# Side-chain changes in a minibinder for a bacterial FeS cluster biogenesis domain-containing protein

Target sequence: MIKLTESAVAKVAALARKESDKPFLRVGIAGGGCNGLSYKMRFVEAARKGDIFVDFGGAQVIVDSKSALYLKGTHLDYSDALISGGFKFSNPNATSSCSCGESFSV

Starting binder, 90 residues: GEKRAKKKIKKIAKKIIKELGLEFDEKTLKFMKEKDEIIGSFLVTKDIDMVEKVIEKVIEIAKEGKTDINAYINMKKGIYVFLYQNIYDQ

Predicted complex (target, then binder):
Amino acid sequence: MIKLTESAVAKVAALARKESDKPFLRVGIAGGGCNGLSYKMRFVEAARKGDIFVDFGGAQVIVDSKSALYLKGTHLDYSDALISGGFKFSNPNATSSCSCGESFSV
Amino acid sequence: GEKRAKKKIKKIAKKIIKELGLEFDEKTLKFMKEKDEIIGSFLVTKDIDMVEKVIEKVIEIAKEGKTDINAYINMKKGIYVFLYQNIYDQ
Repeated sequence: MIKLTESAVAKVAALARKESDKPFLRVGIAGGGCNGLSYKMRFVEAARKGDIFVDFGGAQVIVDSKSALYLKGTHLDYSDALISGGFKFSNPNATSSCSCGESFSV
Repeated sequence: GEKRAKKKIKKIAKKIIKELGLEFDEKTLKFMKEKDEIIGSFLVTKDIDMVEKVIEKVIEIAKEGKTDINAYINMKKGIYVFLYQNIYDQ
């Protein structure tokens, strides 16, 4: 299962309140990164059939069933740093990453 | 119809619980109807440590294609599953 740090939970909650009609963070895996797979995230209004919904107490996260296999052991963190800040994924199941830091392979 | 859809949902729910090595709390099984579908929800377990096993089972059931399925994981309340059956399917 994907895990969120306390800072990621807080930031997702803050963003969800700002856009009240799309309160759920969808996290997924897509092809097309430099290592063949990349992380995707966007706010959505609802889960779909086949989705896995996780309530972290302040952040509500949706993962499609296909992506769930690749996100096992993934941590989502957030940093307020002015340079290199933002959401950060780490995944101990990844065997490589690209220079951009947003893609991986297994 | 509705009765057959509910029967299919209950059968699949029992299968999921049995294959996870759990006991089914049938009191948690609730049904709702939306358009041409019956939706059944039930508690799988309150043991959050089982989350990876439940996710793997949900993915397996989804791949079989006999029912649409969701998991709902609440870190405080436990792990629930939602099953969908069209009232016109055989």

The site on the target, a bacterial FeS cluster biogenesis domain-containing protein, centered on a strand running from D51 to D55. The binder's third strand paired with it through backbone hydrogen bonds. Alongside, the binder's second helix lay against target M1, I52, S65, L69 and K72, while binder E37, D68 and Y84 gathered around target K49 in the loop preceding the strand.

All structures here were computed, and their consequences for binding are predictions that no experiment has checked. Each mutant was made from, and compared with, the best design so far, and every change was in the binder.

## 1. I59N

With I59N, computed binding went down sharply. Binder I59, on the second helix, had rested against target S65 and L69. Asparagine formed hydrogen bonds to S65 but lost touch with L69. The new bonds may not have repaid the cost of drawing a short, polar side chain out of water. Elsewhere, binder I55 shifted from target M1 toward A68 and L69, and binder E56 lost its salt bridge to target K72.

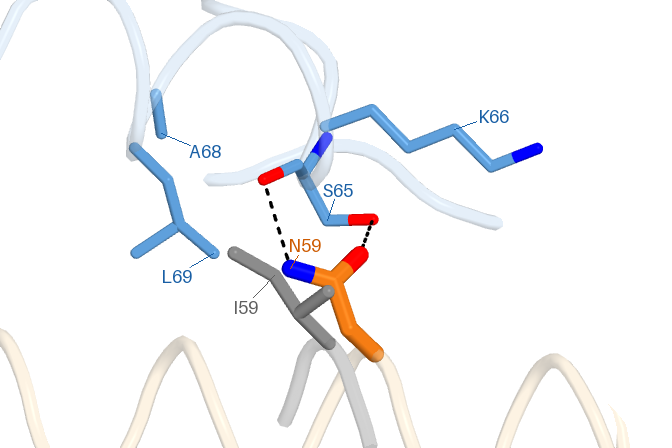
I59N beside target S65, K66, A68 and L69, with the old side chain in gray, the new one in orange and target residues in blue. Dashes in these pictures mark polar contacts in a single prediction; the text goes by what most predictions agree on, which may be fewer bonds.

## 2. I73M

The I73M mutant was predicted to bind far worse. On the pairing strand, binder I73 had made backbone hydrogen bonds with target F53 and D55 while its side chain met M1 and V54. The mutant could not be placed reliably on the target. Methionine is also hydrophobic, but it is more flexible and lacks the beta branch that suits isoleucine to a strand, which may have mattered.

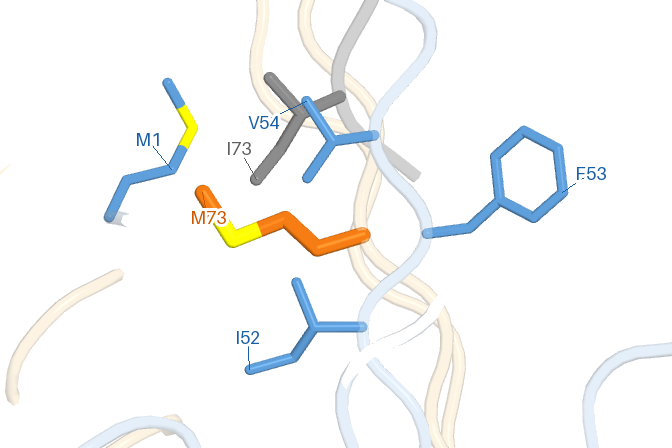
I73M laid onto the earlier design's pose, near target M1, I52, F53 and V54.

## 3. E52Q + I59V + A71S

Under E52Q + I59V + A71S, the modelled interface deteriorated severely. Binder E52 had contacted target M1 and K72, binder I59 had met target S65 and L69, and binder A71 had paired with target D51 and F53. Although each change looked conservative, together they left no dependable binding arrangement, and none could be blamed individually.

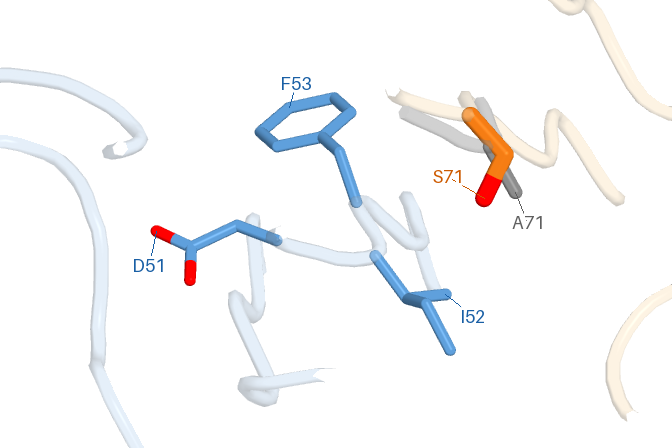
A71S with target D51, I52 and F53.

## 4. E37Q + N70D + I73F

E37Q + N70D + I73F was predicted to impair binding greatly. It removed the charge that binder E37 had offered target K49, put an acid where binder N70 had bonded to the backbone of target R48 and D51, and enlarged the side chain facing target M1 and V54. Any of these could have hurt, and the modelled complex was too uncertain to separate them.

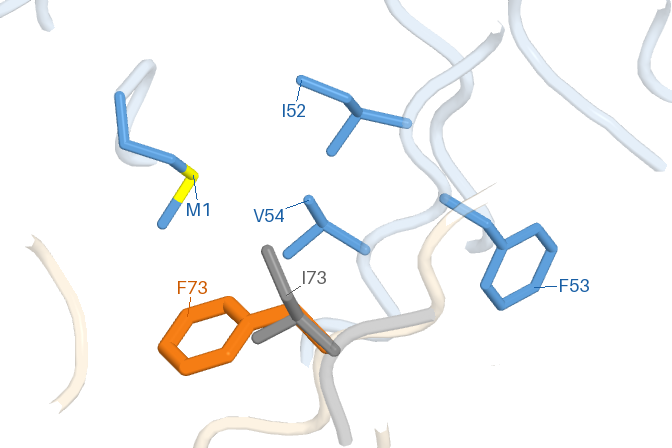
I73F with target M1, I52, F53 and V54.

## 5. E52W + I59T + D68Q

Computed binding fell steeply with E52W + I59T + D68Q. A bulky ring replaced the glutamate beside target M1 and K72, a smaller polar residue replaced the isoleucine against target L69, and binder D68 gave up the charge behind its salt bridge to target K49. No clear pose emerged, so the share of each change remained unknown.

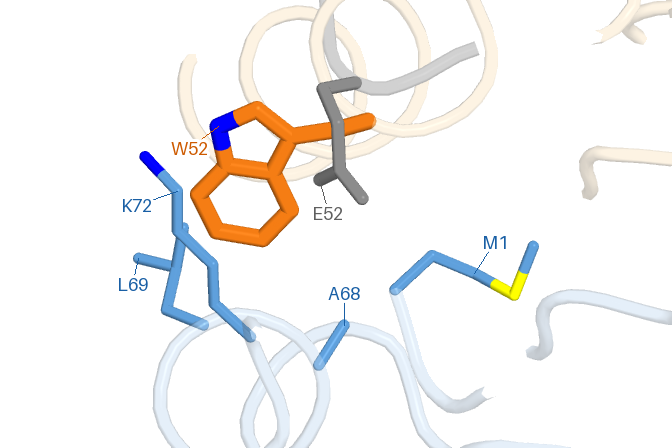
E52W with target M1, A68, L69 and K72.

## 6. N70R

N70R alone made the modelled interface deteriorate badly. Binder N70, on the pairing strand, had hydrogen-bonded to the backbone of target R48 and D51. With arginine, the binder's placement became uncertain. Bonds to a backbone demand precise distances and angles, so a much longer side chain probably could not reproduce them.

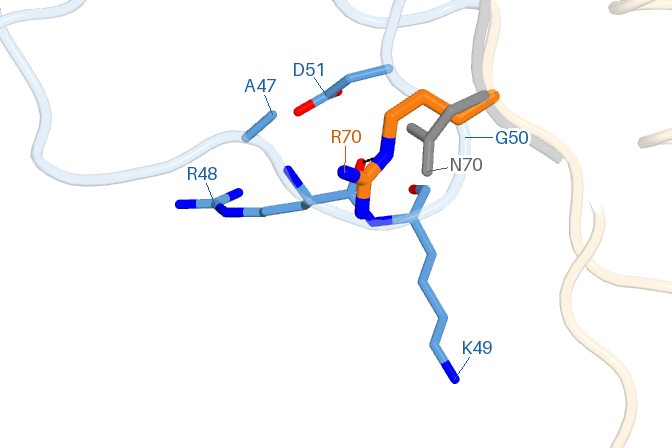
N70R with target A47 through D51.

## 7. Y84G

The Y84G mutant was predicted to bind much worse. Binder Y84, on the fourth strand, had leaned against target K49, whereas glycine kept no consistent contact. An aromatic ring can shelter the hydrocarbon stem of a lysine, and glycine tends to loosen strands, so both effects may have contributed. Binder E56 also lost its salt bridge, and a new hydrogen bond from binder Y72 to target D55 did not compensate.

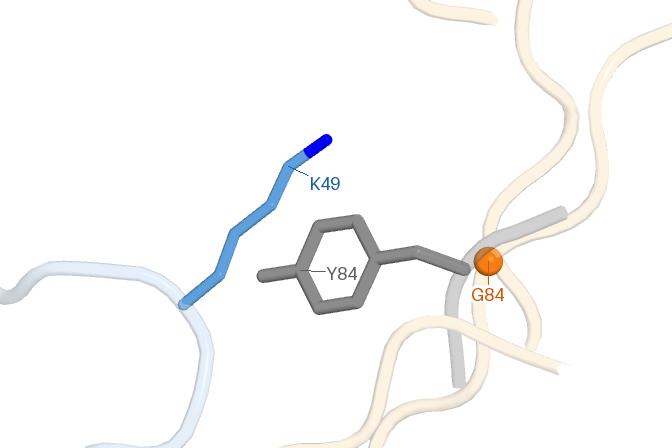
Y84G beside target K49.

## 8. I73Q

I73Q sent computed binding far down. The isoleucine had faced the nonpolar side chains of target M1 and V54, and the glutamine mutant gave no trustworthy complex. A flexible side chain ending in an amide probably found few hydrogen-bond partners on that patch.

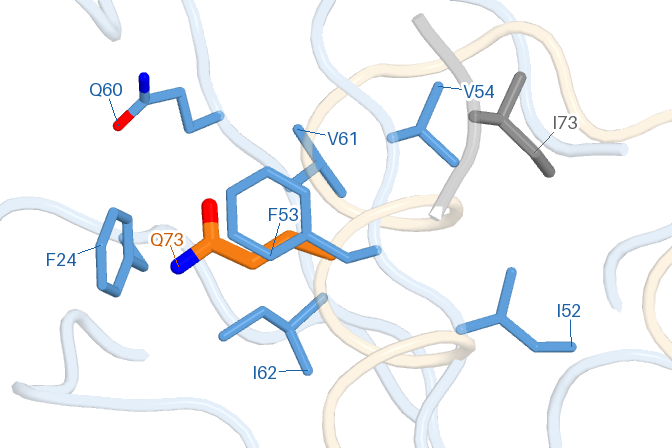
I73Q laid onto the earlier design's pose, with target residues including I52, F53, V54 and I62.

## 9. I73V

With I73V, computed binding went up, and this mutant became the best design so far. Valine preserved both the backbone pairing with target F53 and D55 and the contacts with M1 and V54. Unlike methionine or glutamine, it is both nonpolar and beta-branched, which plausibly explained its fit, although the contacts did not explain the gain.

Binder I55 moved from target M1 toward A68 and L69, and binder E56 lost its salt bridge. The same shifts had accompanied I59N, so they were a poor guide to the outcome.

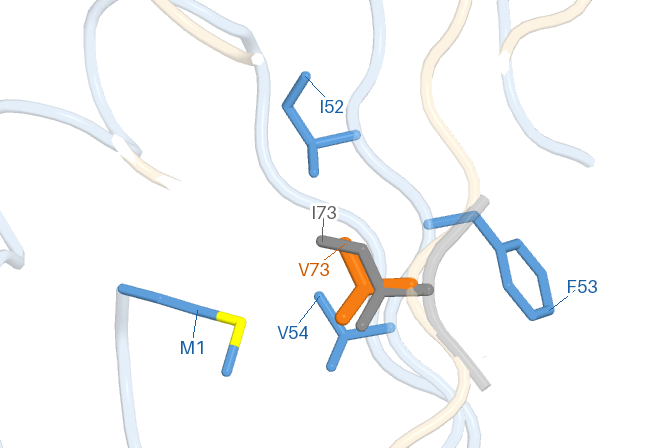
I73V with target M1, I52, F53 and V54.

## 10. E37Y

Added to the V73 design, E37Y was predicted to impair binding severely. Binder E37, on the second strand, had formed a salt bridge with target K49, which the tyrosine only grazed. Losing the charge pair was the likely cause, and an added hydrogen bond from binder N70 to the backbone of target G50 did not offset it.

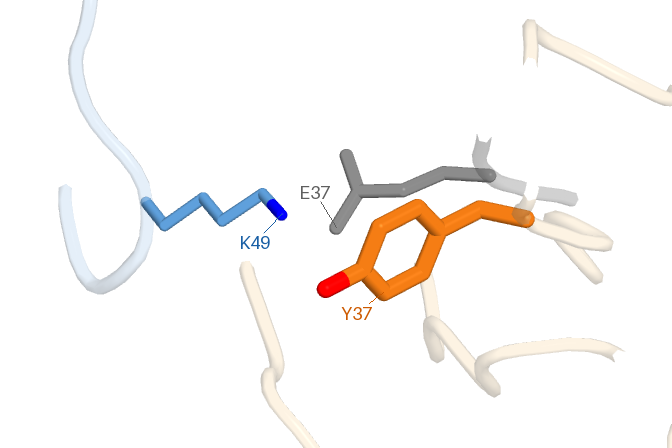
E37Y beside target K49.

## 11. N70Y

The modelled interface deteriorated greatly with N70Y. The asparagine had touched target K49 while bonding to the backbone of R48 and D51, and the tyrosine mutant had no well-defined position on the target. Together with N70R, this suggested that the spot suited a compact polar group better than a large one.

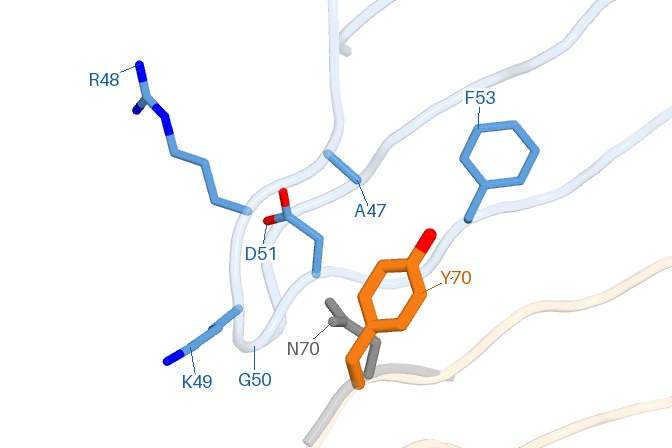
N70Y with target A47 through D51 and F53.

## 12. I59R

I59R left computed binding about the same and was not carried forward. Arginine kept the contact with target S65 and exchanged L69 for K66. Its long hydrocarbon stem may have supplied packing that asparagine could not, so this position did not seem to require a wholly nonpolar residue.

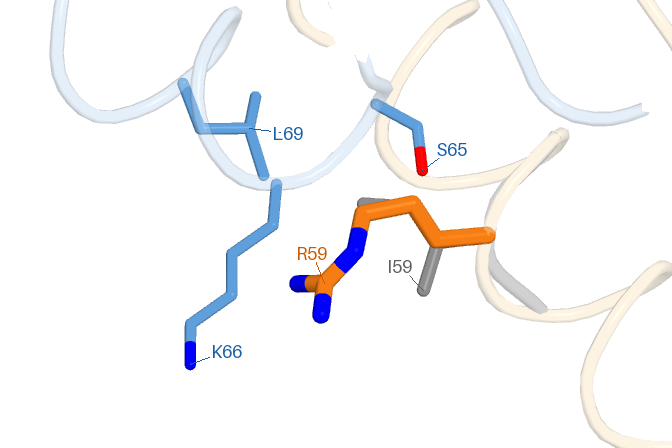
I59R with target S65, K66 and L69.

## 13. A71I

The A71I mutant was predicted to bind better and, with V73 retained, became the best design so far. Like alanine, isoleucine paired with the backbone of target D51 and F53 and touched I52. With the partners unchanged, the gain may have come from fuller coverage of target I52 and a stronger preference for strand geometry. It came even though binder I55 lost contact with target A68 and L69, and binder I59 with target L69.

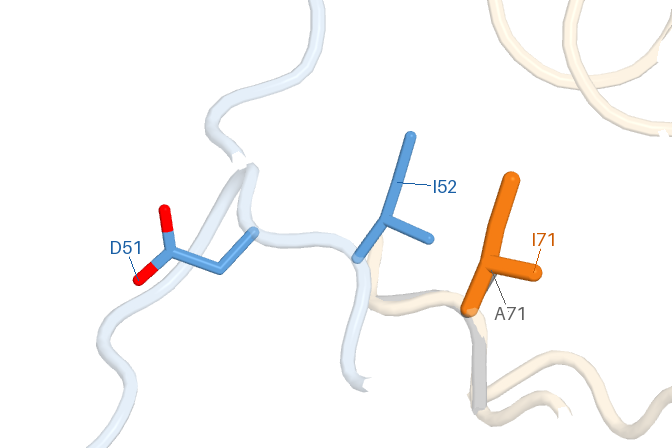
A71I with target D51 and I52.

## 14. I71F

Computed binding dropped a long way with I71F. Where isoleucine had sat against target I52, phenylalanine left the model without a convincing complex. Alanine had been tolerated and isoleucine preferred, so the rigid ring probably exceeded the room available beside the paired strands.

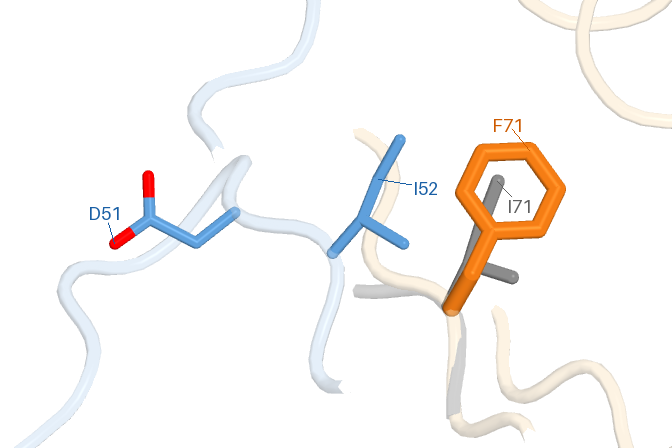
I71F with target D51 and I52.

## 15. M75N

M75N was predicted to impair binding. Binder M75, in the loop after the pairing strand, had nestled against target M1 and F56, but asparagine merely brushed D55. The loss of nonpolar contact probably outweighed the gains elsewhere, where binder I55 and E56 reached target L69 and binder Y72 hydrogen-bonded to target D55.

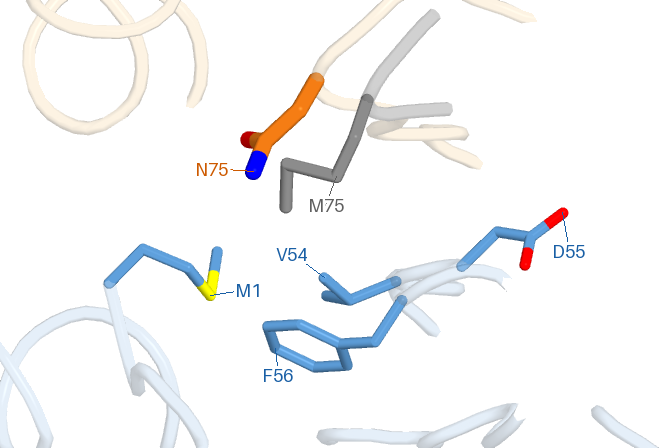
M75N with target M1, V54, D55 and F56.

## 16. V51A + I69F + V73I

With V51A + I69F + V73I, the modelled interface improved, and all three changes were kept. Binder F69 retained the backbone hydrogen bond to target G50 and added packing against G50 and S65. Binder A51 still touched target M1, and the restored binder I73 had the same partners as valine. Binder E52 also gained a hydrogen bond to the backbone of target G73, and binder I59 regained target L69.

The new ring may have helped, and a smaller residue at binder position 51 may have made room for isoleucine at 73, since both faced target M1. No mutant isolated either effect.

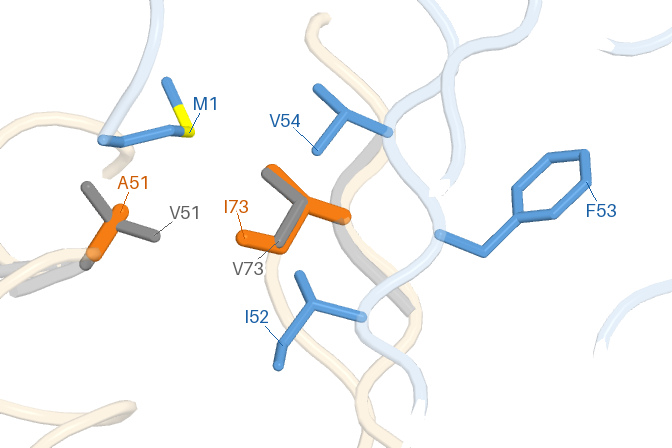
V73I and V51A with target M1, I52, F53 and V54.

## The final design and what the target wants

Mutant 16 was the best overall. It differed from the start by V51A + I69F + A71I and was predicted to bind far better, with a confidently modelled interface.

Final sequence: GEKRAKKKIKKIAKKIIKELGLEFDEKTLKFMKEKDEIIGSFLVTKDIDMAEKVIEKVIEIAKEGKTDFNIYINMKKGIYVFLYQNIYDQ

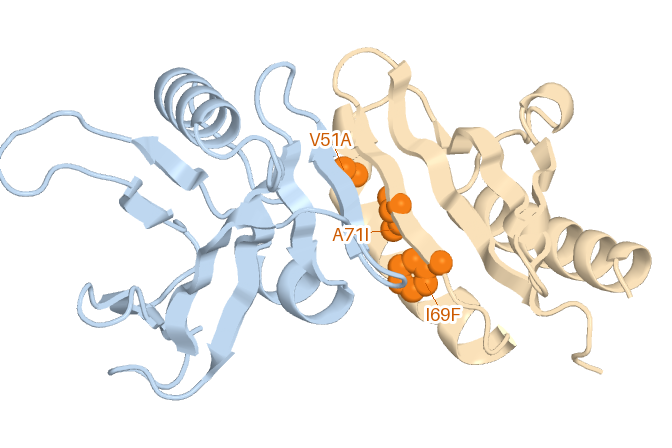
The whole final complex, with the target in pale blue, the binder in pale orange and side chains that differ from the start as orange spheres.

The predictions favor a binder strand paired with target G50 through D55, carrying nonpolar, beta-branched side chains: isoleucine at binder position 71 and isoleucine or valine at 73. They also favor asparagine at 70 for bonding to the target backbone. Phenylalanine at 69 and alanine at 51 have support only as part of a combination.

Around that strand, the favored binder surrounds target K49 with acids at 37 and 68 and a tyrosine at 84, although D68 was never changed alone. It keeps a nonpolar residue at 75 against target F56, and enough hydrocarbon at 59 to lie against target S65.

The predictions argue against large residues at binder position 70, phenylalanine at 71, methionine or glutamine at 73, asparagine at 59 or 75, and stripping away the charge or ring beside target K49.